# Fitting a minibinder to Polaribacter NlpE

How can a small helical protein cover a surface that mixes oily side chains, charged groups and loop backbone? That is the problem posed by this site on the copper resistance protein NlpE from Polaribacter, where any polar group that loses its water needs a new partner.

The target sequence is: MKSILKILVVVCMFFLSCKSNEAIDVTGIYTGEFPCGDCAGIEQKMTLNADSTFVLERVYKGKGDGNVFKESGKYLVVEGKLVLDIKTSPFKYKIGENFIELLDIDGNIIKSDLNYKLIKQN

The starting binder, 63 residues long, is: GQEEEDEEFDDEEARRLFGIFMRLLRGLPPEEREMYLMLYKAAKTRRKRRRLVEYIYRQYFAQ

All structures and binding outcomes here are computed rather than measured. The binder meets the target mainly through helices 3 and 4, and each variant is built on and compared with the running best.

## E31K/K44E/Y60H

Would dropping E31K/K44E/Y60H mean missing a better binder? No, predicted binding falls sharply. Binder E31 lay against target F69 and hydrogen-bonded through its backbone to target Y60. Binder K44 bonded to target K111's backbone, and the binder's own Y60 touched target K87. After two charge reversals and a smaller ring, no reliable pose emerges.

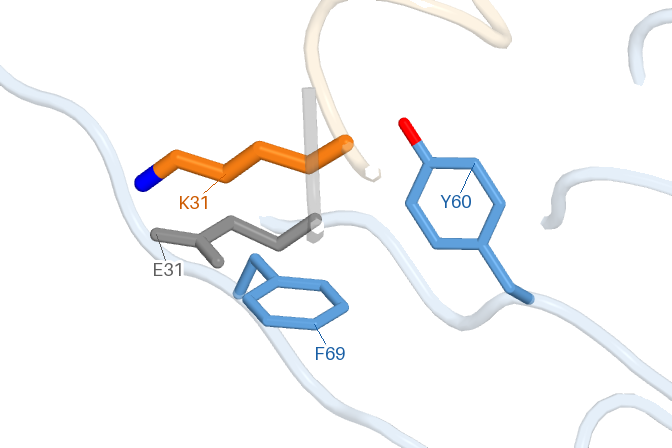
E31K near target Y60 and F69, with the old side chain gray, the new one orange and target residues blue. Throughout, dashed lines are the polar contacts of just the one model drawn; a bond that most other predictions lack is treated as absent in the text.

## M35L/R51N

Does M35L/R51N weaken or strengthen the modelled grip? It weakens it greatly. Binder M35 rested on target R58, while binder R51 touched target I105 and formed a salt bridge with D106. Leucine is branched and asparagine is short and neutral, so either could fit poorly, but the pose is too uncertain to tell.

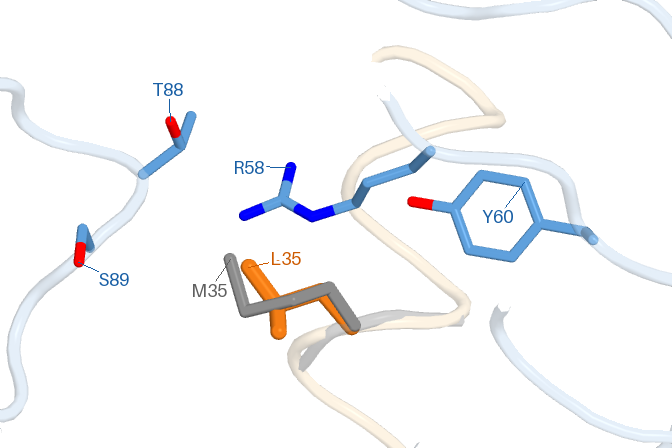
M35L, laid onto the earlier pose, near target R58, Y60, T88 and S89.

## E31G/E32Q/K44R

Is E31G/E32Q/K44R a stronger or weaker candidate? Stronger, by prediction. Binder E32 sat near the like charge of target E71, and neutral Q32 now hydrogen-bonds to it, plausibly replacing repulsion with attraction. Binder G31 gives up target F69 but keeps the backbone bond to Y60, and binder R44 still bonds to target K111. The swaps share the credit and carry forward as the running best.

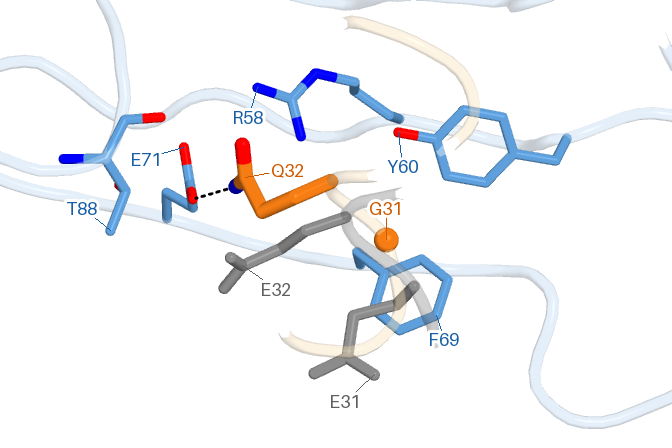
E32Q and E31G near target R58, Y60, F69, E71 and T88.

## E34Q/L37F/L39I

Is E34Q/L37F/L39I expected to bind more tightly or more loosely? More loosely. Binder Q34 loses glutamate's salt bridge to target K63 and its contact with C36. Binder F37 reaches target G37 but no longer D38, while binder I39 stays on target F91. The reduced contact around the target's C36–D38 loop may be the cost.

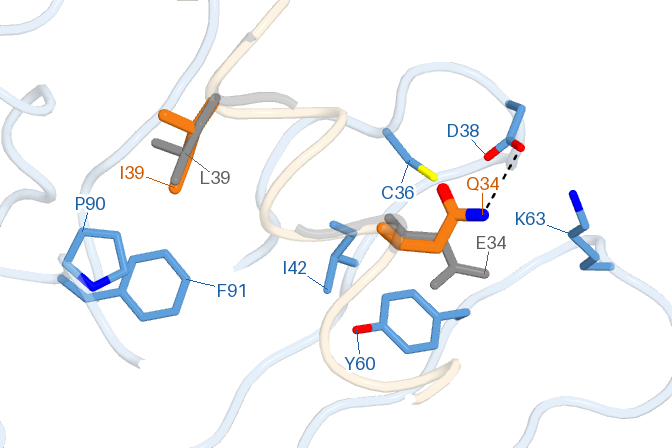
E34Q and L39I near target C36, D38, Y60, K63 and F91.

## E34D/Y55R

Would leaving out E34D/Y55R cost us a better binder? No, it is predicted to bind far worse, with no dependable pose. Aspartate keeps binder E34's charge but shortens its reach toward target K63. Arginine puts a charge where binder Y55's ring covered the nonpolar target residues P90 and I105. Either could be responsible.

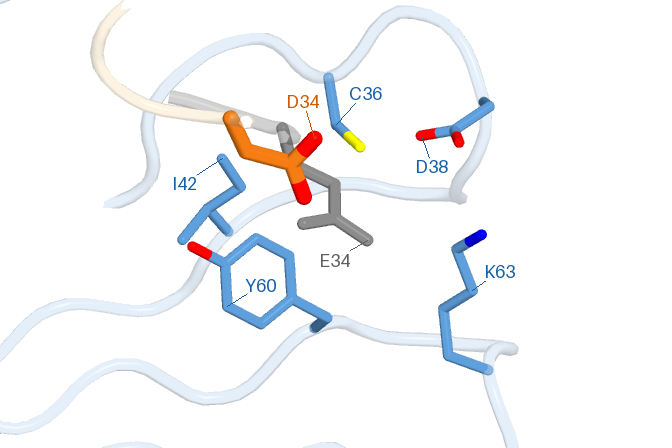
E34D near target C36, D38, Y60 and K63.

## M38F/R51K

What does M38F/R51K do to the predicted grip? It loosens it severely, leaving the placement uncertain. Binder M38 nestled against target F34, P35 and Y116, where a rigid ring may fit less easily than a flexible chain. Lysine preserves the charge that binder R51 offered target D106, but this pair alone cannot separate the effects.

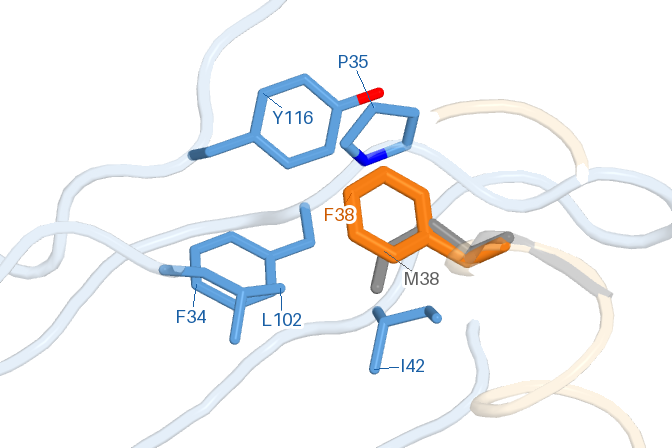
M38F, laid onto the earlier pose, near target F34, P35, I42, L102 and Y116.

## G31A/R51E

Does G31A/R51E make a stronger or weaker candidate? Much weaker, the prediction says. Binder A31 only grazes target R58 and Y60, losing glycine's backbone bond. Binder E51 brings a negative charge beside target D106, probably turning attraction into repulsion. Binder E34 also loses its salt bridge to target K63.

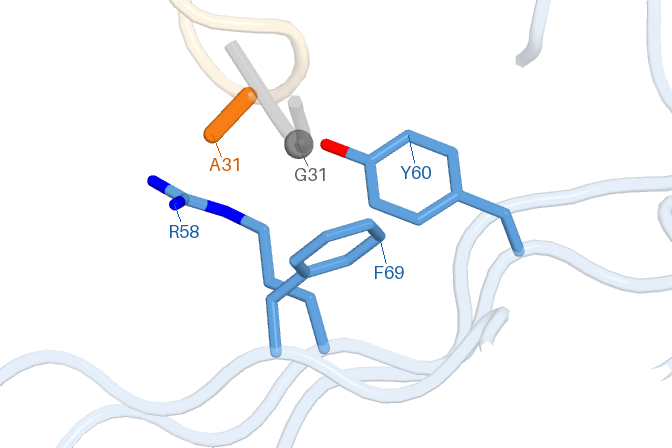
G31A near target R58, Y60 and F69.

## Y36N/R51W

Should Y36N/R51W bind more tightly or more loosely than the running best? Far more loosely, as modelled, and without a trustworthy pose. Binder Y36 lay on target P90 and bonded to T88's backbone, a span asparagine probably cannot cover. Tryptophan at binder position 51 has no charge to offer target D106.

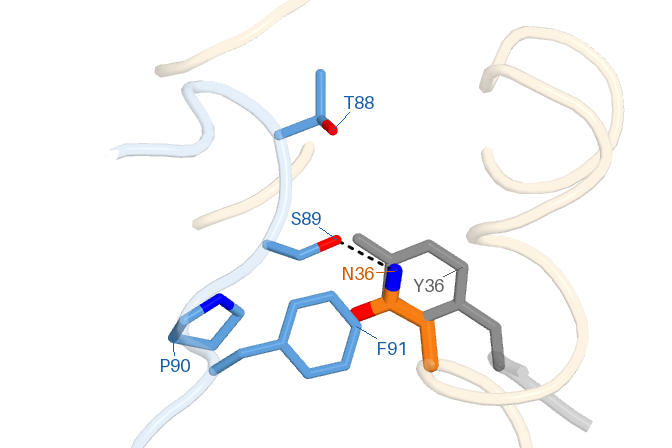
Y36N near target T88, S89, P90 and F91.

## E4D/L28A

Would discarding E4D/L28A mean overlooking a better binder? Yes, it is predicted to bind better and becomes the running best. Neither binder position, in helix 1 and a loop respectively, touches the target steadily before or after, so their contacts cannot explain the gain. Elsewhere, binder G31 and Q32 gain backbone hydrogen bonds with target R58 and Y60 respectively, perhaps through a subtle reseating.

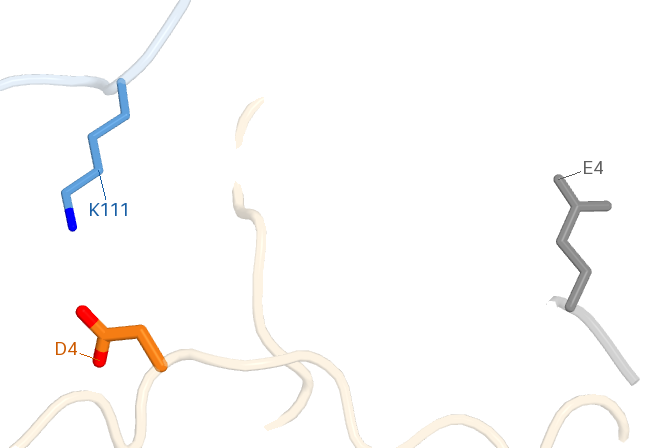
E4D, with the old binder laid onto the new pose, and target K111.

## G31A/M38Y

Does G31A/M38Y strengthen or weaken the computed hold? It weakens it drastically, and no convincing pose remains. Binder G31's backbone bonded to target R58 and Y60, while binder M38 sat among target F34, P35, I42, L102 and Y116. Tyrosine brings bulk and a hydroxyl into that largely oily pocket, though G31A also featured in an earlier setback.

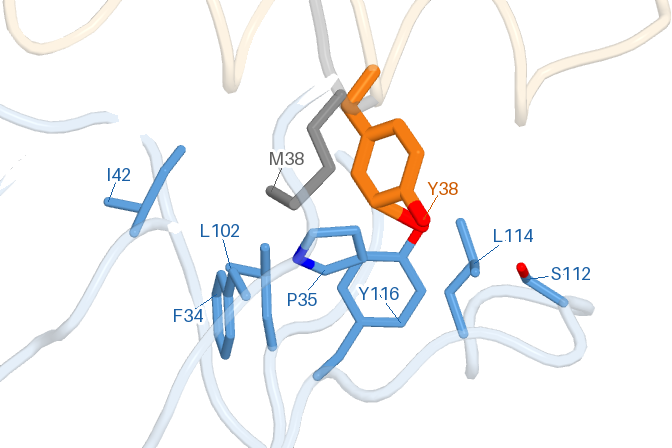
M38Y near target F34, P35, I42, L102 and Y116.

## L39Y/R51K

Would L39Y/R51K be a stronger or weaker candidate? The prediction is stronger, and both swaps carry forward. Binder L39 touched target F91 and L102. Y39 extends to P90 and the target's L103–I105 stretch, hydrogen-bonding to that stretch's backbone, which suggests a good home for a ring with a polar tip. Binder K51 keeps the salt bridge to target D106. Since lysine is acceptable here, M38F looks the likelier cause of the earlier M38F/R51K loss.

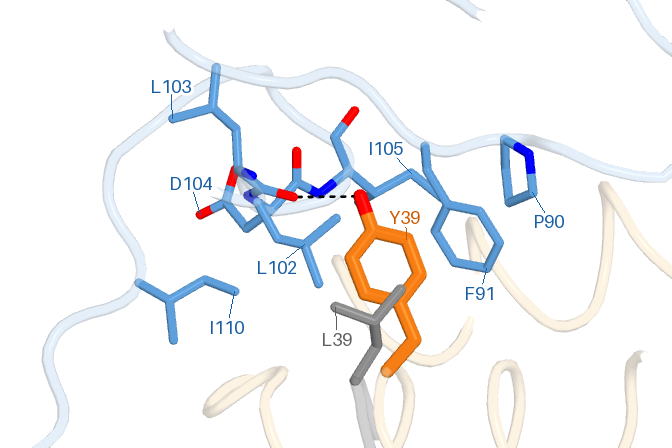
L39Y near target P90, F91 and L102 through I105.

## P30A/E34M

Is the modelled binding of P30A/E34M tighter or looser? Neither; it is about the same, so the running best stays. Binder A30 touches target F69 as proline did. Binder M34 retains contact with target C36, D38 and Y60, shedding both the salt bridge to K63 and the like charge near D38. Those changes may cancel.

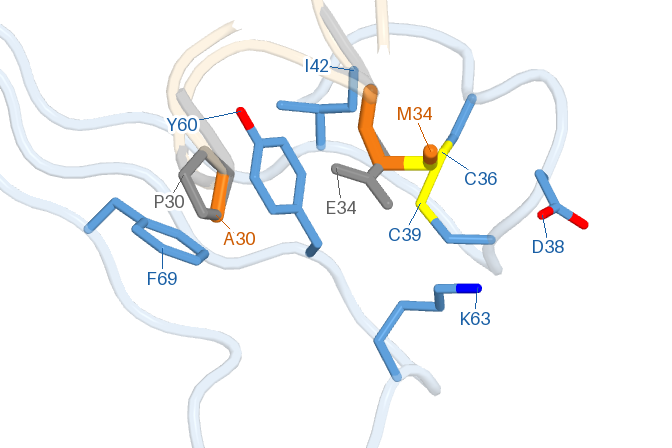
E34M and P30A near target C36, D38, Y60, K63 and F69.

## Q32E/R47Y/K48N

If we drop Q32E/R47Y/K48N, do we miss a better binder? No, expected binding declines steeply and the pose shifts. Binder E32 loses glutamine's bond to target E71 and touches I86 instead. Binder R47 and K48 formed salt bridges with target D106 and D104, whereas their neutral replacements meet target K111. All three swaps plausibly worsen the charge match.

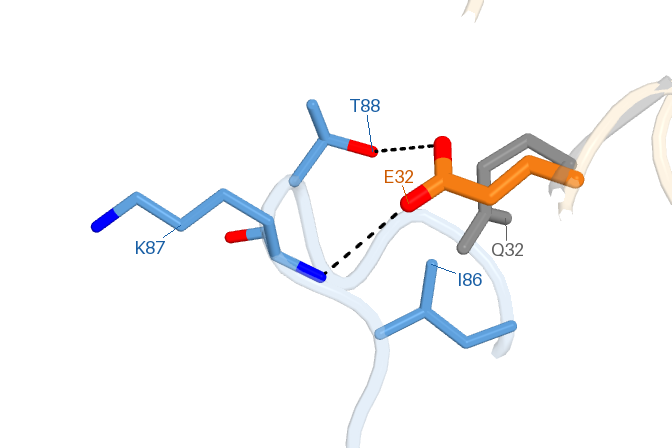
Q32E, with the old binder laid onto the new pose, near target I86, K87 and T88.

## L37V/R47K

Does L37V/R47K firm up or relax the predicted grip? It relaxes it. Binder L37 covered target G37 and D38, but valine scarcely reaches G37. Binder K47 loses arginine's salt bridge to target D106, although binder K48 picks one up. Both replacements are shorter, so reach may matter.

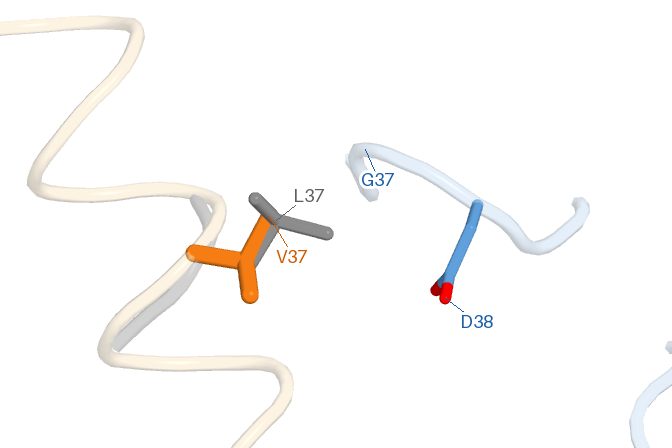
L37V near target G37 and D38.

## Q32L/E34W/M38W

How does Q32L/E34W/M38W stand as a candidate, stronger or weaker? Far weaker in the prediction, with no settled pose. Leucine cannot make binder Q32's side-chain bond to target E71. Tryptophans replace binder E34, beside target K63, and binder M38, against target I42 and L102. Crowding is plausible, as every ring tried at binder position 38 accompanies a large loss.

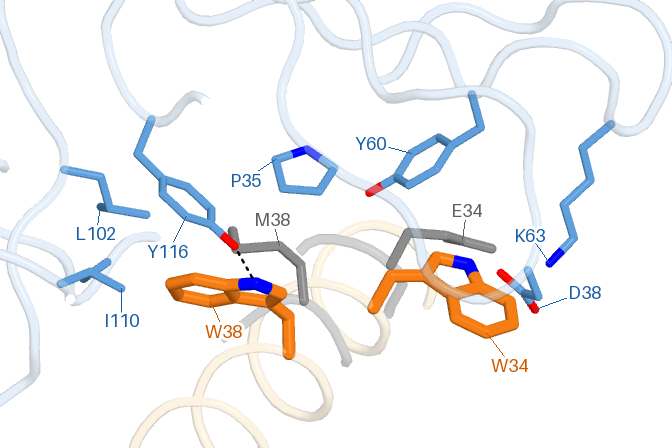
E34W and M38W near target P35, D38, Y60, K63, L102 and Y116.

## Y39F/K48A

Is Y39F/K48A computed to bind more tightly or more loosely? More loosely. Binder F39 keeps most of tyrosine's packing but, lacking the hydroxyl, loses the bonds to the target's L103–I105 backbone. Binder A48 gives up the salt bridge to target D104 and only brushes I105. Either loss could matter.

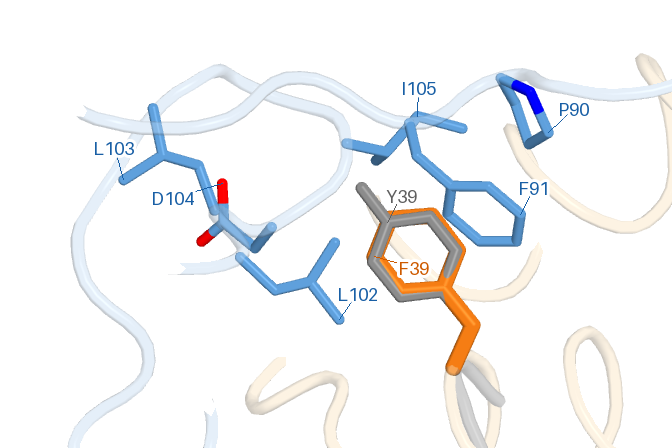
Y39F near target P90, F91 and L102 through I105.

## What this target wants

The best design overall carries E4D/L28A/E31G/E32Q/L39Y/K44R/R51K and is predicted to bind far better than the start, with a confidently modelled interface.

Its sequence is: GQEDEDEEFDDEEARRLFGIFMRLLRGAPPGQREMYLMYYKAARTRRKRRKLVEYIYRQYFAQ

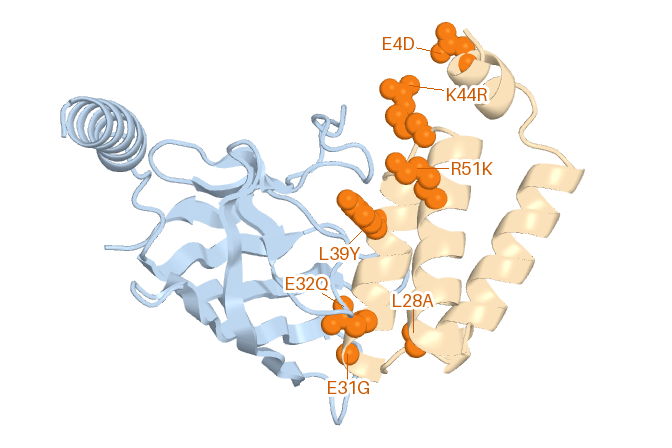
The final complex, with the target pale blue, the binder pale orange and side chains that differ from the start as orange spheres.

Although no swap was tested alone, the predictions favor a helix 3 with flexible methionines at binder positions 35 and 38 against the target's oily patch around I42. They favor binder tyrosines at 36, 39 and 55, which combine packing on target P90 with hydrogen bonds to loop backbone. Binder position 31 suits glycine near target Y60, 32 a neutral amide facing target E71, and 37 a leucine over target G37. Binder position 34 accepts glutamate or methionine.

On helix 4, the predictions favor positive side chains at binder positions 47, 48 and 51, facing target D104 and D106. They argue against removing those charges, placing acids opposite target E71 or D106, and putting aromatic rings at binder position 38.